Engineer: The target is the carboxypeptidase-like regulatory domain-containing protein from Aeoliella straminimaris: MNRPGFSRLAFSMAAALLLSGCSTSDPMAVVTGVVTVGTTPVGPCSVQFHPVGGGRPIATTTEGEGSYQIALPPGTYNVVVRPSVHLPEGWKEGDPVPDPPVAVPKDYTQATTTKLQVKVEQPQDFTKDLQM

The starting antibody Fv, numbered sequentially along each chain, is: VH: QVQLQESGPGLVKPSQTLSLTCTVSGDSFNKYNWNWIRQPPGKGLEYIGYIYIDGSTNYNPSLKSRVTISRDTSKNQFSLKLSSVTAADTAVYYCASGTLEYWGQGTLVTVSS VL: DVVMTQTPLSLPVTLGQPASISCKSSQSLLSDKGYLFLNWFQQRPGQSPKRLISLGFVRDSGVPDRFSGSGSGTDFTLKISRVEAEDVGVYYCWQLLKAPRTFGQGTKLEIK

Folding the sequences together gives this model.
Amino acid sequence: MNRPGFSRLAFSMAAALLLSGCSTSDPMAVVTGVVTVGTTPVGPCSVQFHPVGGGRPIATTTEGEGSYQIALPPGTYNVVVRPSVHLPEGWKEGDPVPDPPVAVPKDYTQATTTKLQVKVEQPQDFTKDLQM
Amino acid sequence: QVQLQESGPGLVKPSQTLSLTCTVSGDSFNKYNWNWIRQPPGKGLEYIGYIYIDGSTNYNPSLKSRVTISRDTSKNQFSLKLSSVTAADTAVYYCASGTLEYWGQGTLVTVSS
Amino acid sequence: DVVMTQTPLSLPVTLGQPASISCKSSQSLLSDKGYLFLNWFQQRPGQSPKRLISLGFVRDSGVPDRFSGSGSGTDFTLKISRVEAEDVGVYYCWQLLKAPRTFGQGTKLEIK
């Protein structure tokens, strides 16, 4: 992508009241929603959006009632949900790992097995709930 | 909020034992594993080991023959001893809480004749 | 031992642009309950390291939401959505699933 005259604009973004219209990254959709297992909200947890065509996932976390928000470029994403826990300060290798408050079914914790998919067709904001 | 402070000599001669103490405040000492980490000047972090709440220890194998980590729960302190030091052991030494959430400010130990 | 390999080792970034730091482990850091046993740390110049992210993705209290962690078993990413001047420093990954616990080499983030 683009470099036209952009090196001088790095001097000040505030001065970029100028029309540096194509100087940012790809247009994004802000996607919001609620993550649930059945009807039970899952939070806090990690929500990772793995591009179907490859590349690094884009991640967010849910809030206490399972709500999430993430900015995504257009594309199709396999969605991985992983539980959030706090390890006890006395935890050592081989100790049991605490269970999360809401169990996430194992298939949804891996990009290769998840059934959750989100398609972003336009760089326009929308709501997508993620039910497991 | 846990606070940690390293103390001990800043200069140690080759072949001697490096000895540091970390003093802990702000929470119950017995809730935590306690860690030692070091950083040679201009280099990355190297994990040394920890002492677990039951007094058992786990050490980096590359240092294990020379390292002892111990604690005194009545003083809220834990200590590092590293024997037979060389110039390669010159580093900033940090103490830190269980999962490295809280860190001391670090103390430079120089090994020099 | 689990070897942690960070890339890049040096990362110059323009203010306001995204940055991405990779960490790869020689063994899986995924537990049987789906947790990623990898923490991220920031060390600003002249300061002690500060934990940013625990268990792959959980931000510590007071860490800005422009920092996020993600990963799969052996491949982990720390992302900064919009780099600020205060983000200058060295970033380390650290695994705690297998003894001995081990750090990556560090990634130095600089402003261009």
């Amino acid at each position: 992508m683009n470099r036209p005259g952009f090196s001088r604009l790095a001097f000040s973004m505030a001065a970029a009241l100028l029309l540096s219209g194509c100087s940012t990254s790809d247009p994004m959709a802000v996607v919001t929603g609620v993550v649930t297992v059945g009807t039970t909200p899952v939070g806090p947890c990690s929500v990772q959006f793995h591009p179907v065509g490859g590349g690094r996932p884009i991640a967010t976390t849910t809030e206490g009632e399972g709500s999430y928000q993430i900015a995504l470029p257009p594309g199709t994403y396999n969605v991985v949900v992983r539980p959030s826990v706090h390890l006890p300060e006395g935890w050592k290798e081989g100790d049991p790992v605490p269970d999360p408050p809401v169990a996430v079914p194992k298939d949804y914790t891996q990009a290769t097995t998840t059934k959750l998919q989100v398609k972003v067709e336009q760089p326009q904001d929308f709501t997508k709930d993620l039910q497991m | 909020q846990v606070q940690l402070q390293e103390s001990g000599p800043g200069l140690v001669k080759p072949s001697q034992t490096l000895s540091l103490t970390c003093t802990v405040s702000g929470d119950s000492f017995n809730k935590y594993n306690w860690n030692w980490i070091r950083q040679p000047p201009g280099k990355g972090l190297e994990y040394i080991g920890y002492i677990y709440i039951d007094g058992s220890t786990n050490y980096n194998p590359s240092l294990k023959s020379r390292v002892t980590i111990s604690r005194d729960t009545s003083k809220n302190q834990f200590s590092l001893k590293l024997s037979s030091v060389t110039a390669a052991d010159t580093a900033v030494y940090y103490c830190a809480s269980g999962t490295l959430e809280y860190w001391g400010q670090g103390t430079l130990v120089t090994v020099s004749s | 031992d689990v070897v942690m390999t960070q890339t890049p080792l040096s990362l110059p970034v323009t203010l306001g642009q995204p940055a991405s730091i990779s960490c790869k482990s020689s063994q899986s850091l995924l537990s049987d309950k789906g947790y990623l046993f990898l923490n991220w740390f920031q060390q600003r110049p002249g300061q002690s390291p500060k934990r940013l992210i625990s268990l792959g993705f959980v931000r510590d209290s007071g860490v800005p939401d422009r920092f996020s962690g993600s990963g799969s078993g052996t491949d982990f990413t720390l992302k900064i959505s919009r780099v600020e001047a205060e983000d200058v420093g060295v970033y380390y990954c650290w695994q705690l699933l297998k003894a001995p616990r081990t750090f990556g080499q560090g990634t130095k983030l600089e402003i261009k």

Analyst: All structures and binding changes here come from computer predictions, not lab measurements.

Engineer: Heavy Tyr32 rests against target Glu89. Is the Y32H design predicted to be the better binder?

Analyst: No, predicted comparable, so the starting design remains our reference. Histidine keeps that contact and adds a hydrogen bond to Glu89. Losses elsewhere, including light Tyr35's bond to the target Pro98 backbone, may offset it.

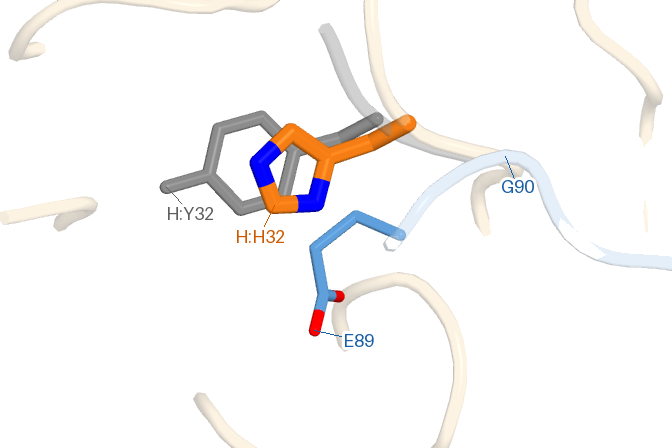
Heavy Y32H beside target Glu89 and Gly90, with the old side chain gray, the new one orange and target residues blue. In every panel, a dashed line is a polar contact in that particular model; only those that persist from model to model count as bonds in the text.

Engineer: Heavy Lys31 shares a backbone-to-backbone hydrogen bond with target Gly90. I need a binder at least as good as the reference. Does K31I clear that bar?

Analyst: No, it is predicted to fall short. Isoleucine keeps the same bond, so the contacts don't explain the drop.

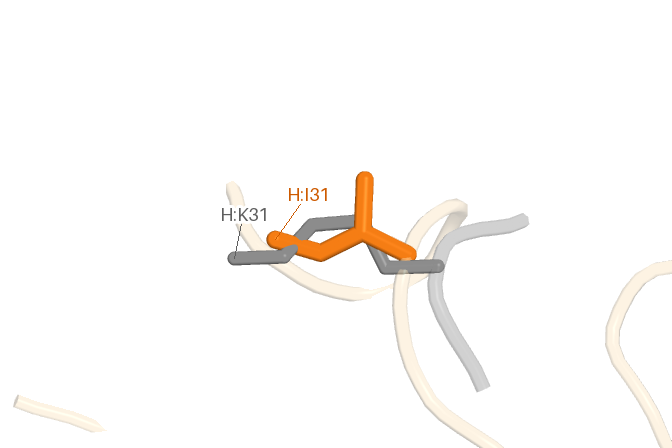
Heavy K31I, with no target residue near enough to draw.

Engineer: Now heavy Y50W with light L30I, F37H and R101Y. Heavy Tyr50 contacts target Lys92 and hydrogen-bonds to Glu93, which also forms a salt bridge with light Arg101. Light Phe37 sits against target Leu87, Trp91 and Val97, while light Leu30 grazes target Arg82 and Gln110. How does binding change?

Analyst: Predicted binding erodes severely, and the antibody cannot be placed reliably. Losing a salt bridge and putting polar histidine against a hydrophobic patch are plausible causes, but no single mutation can be blamed.

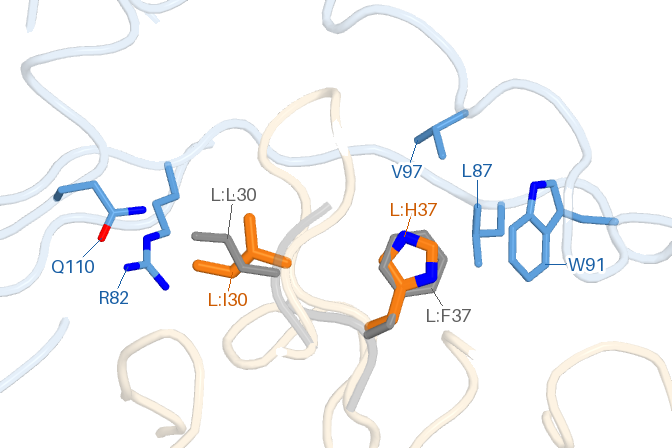
Light F37H and L30I laid onto the reference pose, with target Arg82, Leu87, Trp91, Val97 and Gln110.

Engineer: Light Tyr35 lies against target Pro83, Val85 and Val97 and hydrogen-bonds to the Pro98 backbone. Is binding lower or higher after Y35W?

Analyst: Lower, by prediction. Tryptophan keeps those contacts and reaches target Pro100, but the pose shifts, and light Lys33, Leu36 and Phe57 lose contacts. The larger ring probably fits only at its neighbors' expense.

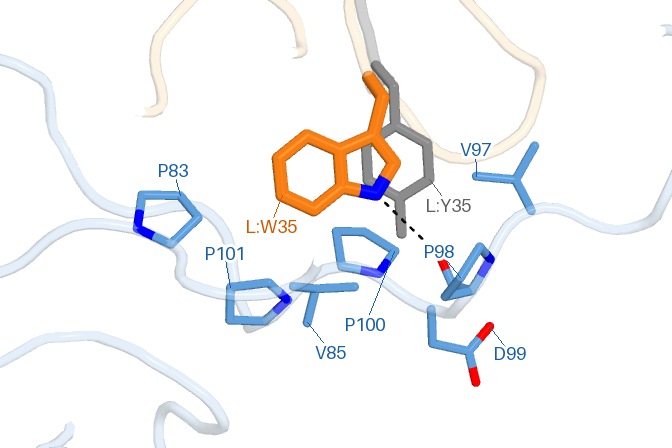
Light Y35W, with the old binder laid onto the new pose, near target Pro83, Val85, Val97, Pro98 and Pro100.

Engineer: Light Phe57, in CDR-L2, touches target Ser46, Arg82 and Pro83. Is F57N predicted to bind better?

Analyst: No, predicted comparable. Asparagine retains only Ser46, while light Ser70 and Gly71 pick up target Gln48, which may compensate for the missing ring.

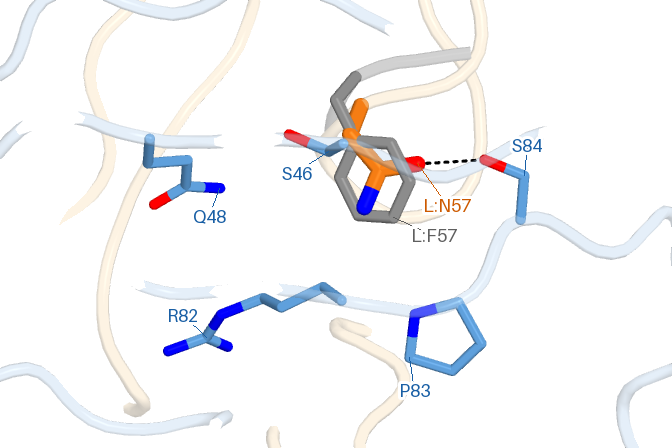
Light F57N with target Ser46, Gln48, Arg82 and Pro83.

Engineer: Light Ala99, in CDR-L3, sits against target Glu93. Is A99S at least as good as the reference?

Analyst: Yes, it is predicted to match it. Serine only brushes Glu93, suggesting that close packing here matters little.

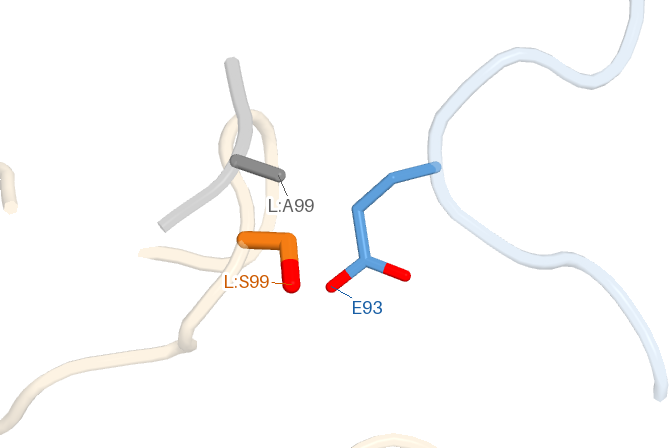
Light A99S beside target Glu93.

Engineer: How does replacing that same alanine with bulky tryptophan, light A99W, change binding?

Analyst: It leaves predicted binding about as is. Tryptophan also just skims target Glu93, so its bulk seems to go unused. The starting design is still the reference.

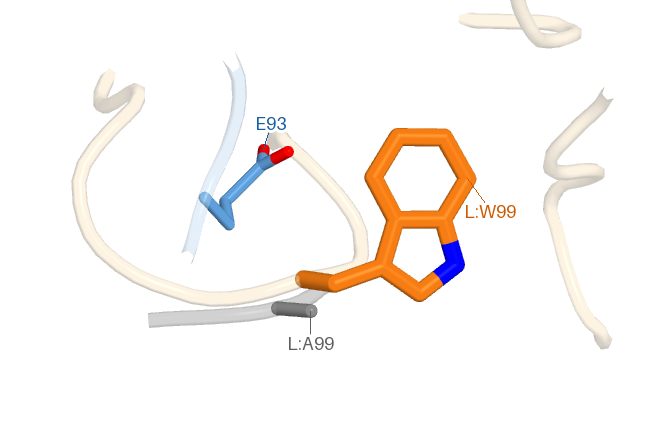
Light A99W beside target Glu93.

Engineer: Take heavy N33T and T99N with light S31N and F57S. Heavy Asn33 hydrogen-bonds to the target backbone at Glu89, Gly90 and Trp91, and heavy Thr99 grazes target Leu87 and Glu89. Light Ser31 has no stable contact, and light Phe57 meets target Ser46, Arg82 and Pro83. Is binding lower or higher?

Analyst: Higher, by prediction, and this design becomes the reference. Heavy Thr33 preserves the backbone bonds, while heavy Asn99 adds bonds to the target backbone at Leu87 and Pro88. Light Asn31 and Ser57 make only glancing contact. Fuller pairing with the target loop's backbone may help, though no mutation is tested alone.

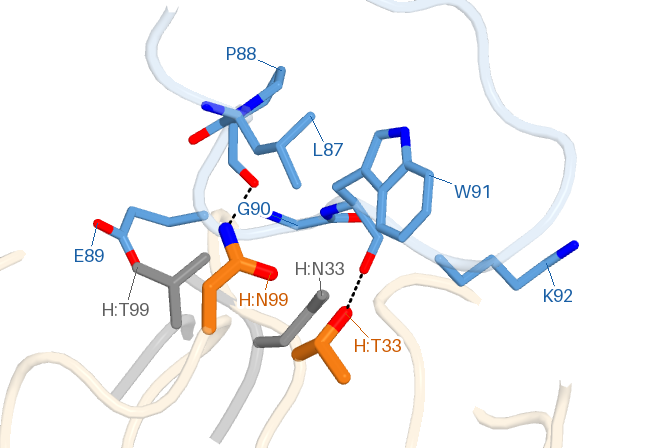
Heavy N33T and T99N along the target loop from Leu87 to Lys92.

Engineer: Light Lys33 forms a salt bridge with target Asp99 and bonds to the Val97 backbone. Is K33N predicted to be better?

Analyst: No, predicted comparable, so lysine stays. The shorter, neutral asparagine loses both interactions. They may contribute little, or a new hydrogen bond from light Arg59 to target Thr61 may compensate.

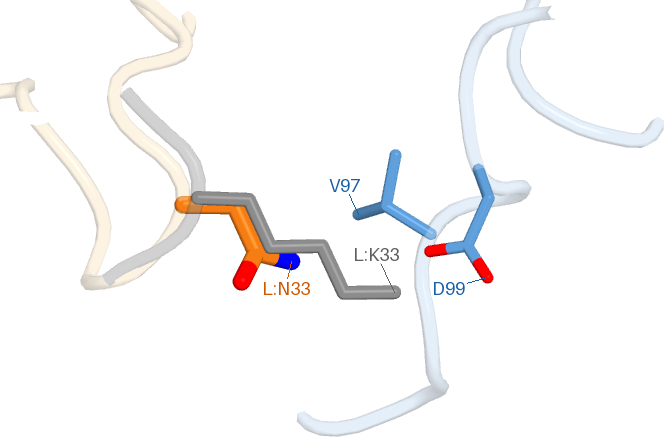
Light K33N with target Val97 and Asp99.

Engineer: Light Ala99 still rests on target Glu93. Does A99S clear the bar set by this reference?

Analyst: Yes, it matches it in predicted binding, but isn't carried forward. Serine again hardly reaches Glu93, which suggests a tolerant position in both backgrounds.

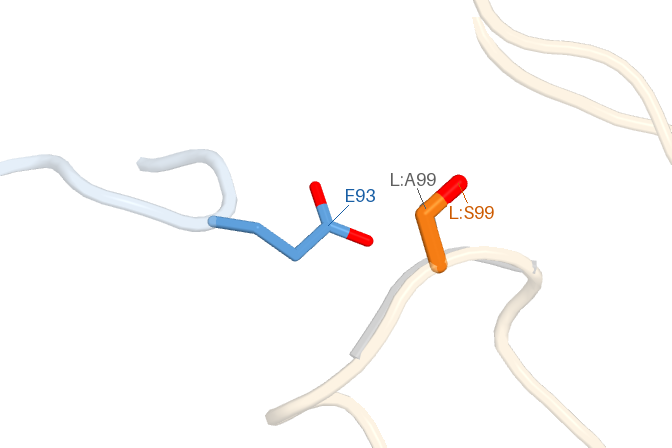
Light A99S next to target Glu93.

Engineer: Light Gly56, in CDR-L2, has no lasting target contact. Briefly, what does G56D do?

Analyst: It boosts predicted binding and joins the reference. Aspartate forms a salt bridge with target Arg82 and a hydrogen bond with Gln48. The gain likely comes from giving these strand residues a negatively charged partner where glycine offers no side chain.

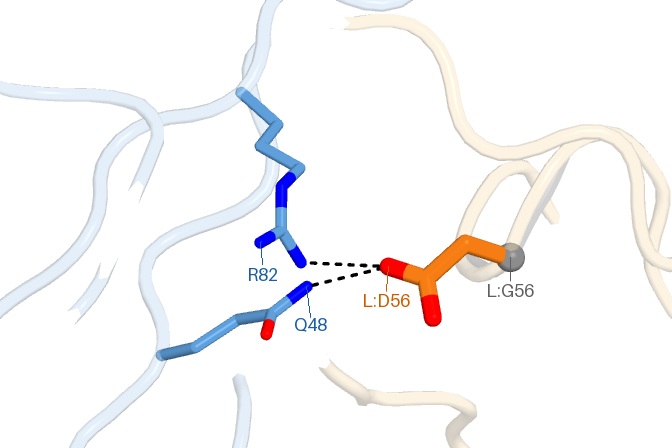
Light G56D with target Gln48 and Arg82.

Engineer: Light Ser54, in the framework, has no consistent target contact. Is binding lower or higher after S54T?

Analyst: Neither; the prediction is essentially the same, and serine stays. Threonine doesn't engage the target either, which may be why its extra methyl matters little.

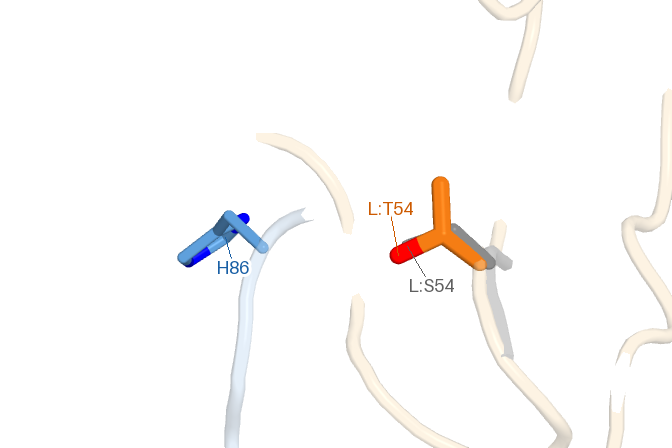
Light S54T with target His86.

Engineer: Light Ser57 now brushes target Ser46 and Gln48. Is S57L predicted to be the better binder?

Analyst: Yes, predicted better, and it becomes the reference. Leucine only grazes those residues, plus target Thr61 and Arg82. Elsewhere, heavy Thr33 gains contact with target Gly90 and heavy Tyr52 with Asp95, while other contacts disappear. A subtle resettling is possible, but the local contacts don't explain the gain.

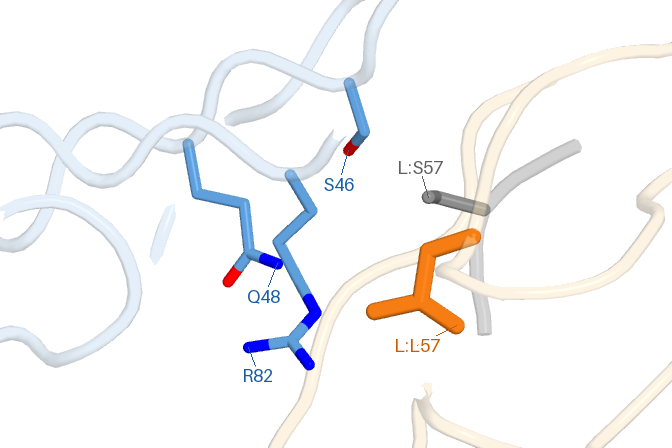
Light S57L with target Ser46, Gln48 and Arg82.

Engineer: Consider heavy Y52N with light L57S, V58I and R59A. Heavy Tyr52 contacts target Gly90 and Lys92 and hydrogen-bonds to Asp95. Light Leu57 has those glancing contacts, light Val58 lies against target Pro44, Cys45, Ser46 and Ser84, and light Arg59 holds target Thr61 through packing and a backbone bond. Does this design at least equal the reference?

Analyst: No, it is predicted to fall short. Heavy Asn52 keeps only target Lys92, light Ile58 meets target Ser84 and Val85, light Ser57 remains marginal, and light Ala59 disengages. Undoing the favorable S57L probably contributes, as may the lost contacts, but their shares can't be separated.

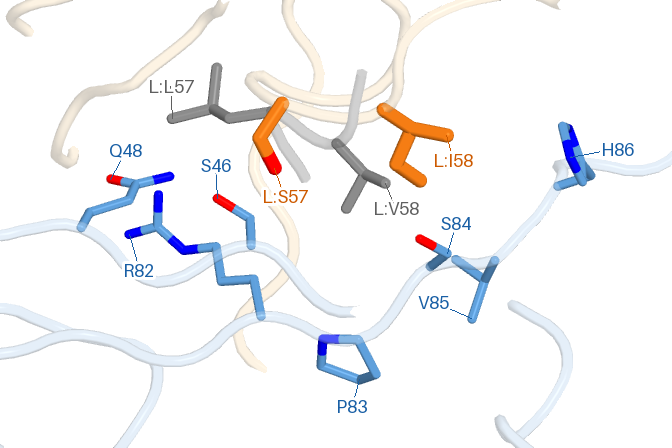
Light V58I and L57S with target Ser46, Gln48, Arg82, Ser84 and Val85.

Engineer: Which design is best overall?

Analyst: The one carrying heavy N33T and T99N with light S31N, G56D and F57L, predicted to bind far better than the start: VH: QVQLQESGPGLVKPSQTLSLTCTVSGDSFNKYTWNWIRQPPGKGLEYIGYIYIDGSTNYNPSLKSRVTISRDTSKNQFSLKLSSVTAADTAVYYCASGNLEYWGQGTLVTVSS VL: DVVMTQTPLSLPVTLGQPASISCKSSQSLLNDKGYLFLNWFQQRPGQSPKRLISLDLVRDSGVPDRFSGSGSGTDFTLKISRVEAEDVGVYYCWQLLKAPRTFGQGTKLEIK

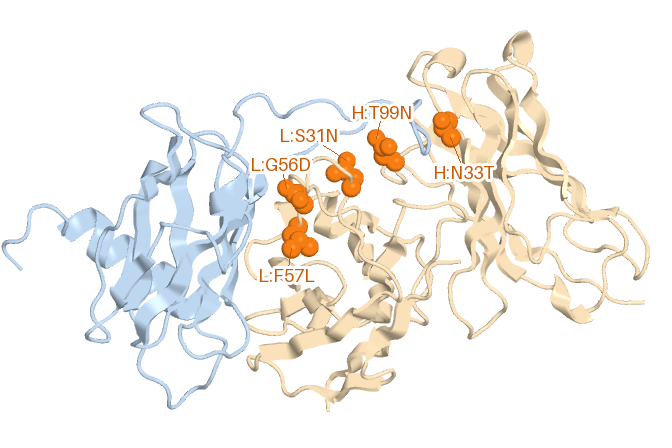
The whole final complex, with the target pale blue, the binder pale orange and side chains that differ from the start as orange spheres.

Engineer: What does this target want from a binder?

Analyst: The predictions favor hydrogen bonds to the target backbone from Leu87 to Trp91, supplied in the best design by small polar residues at heavy 33 and 99. They also favor aspartate at light 56, facing target Arg82, and leucine over serine at light 57.

The best design keeps aromatic light Tyr35 and Phe37 on the hydrophobic patch around target Val97, heavy Tyr50 and light Arg101 on target Glu93, and heavy Tyr52 on target Lys92 and Asp95. Light Val58 and Arg59 add contacts around target Ser46 and Thr61. Of these binder residues, only Tyr35 is tested alone.

Heavy 32 and light 33, 54 and 99 tolerate the mutations tried. The predictions argue against tryptophan at light 35, isoleucine at heavy 31, and replacing several aromatic and charged contacts at once.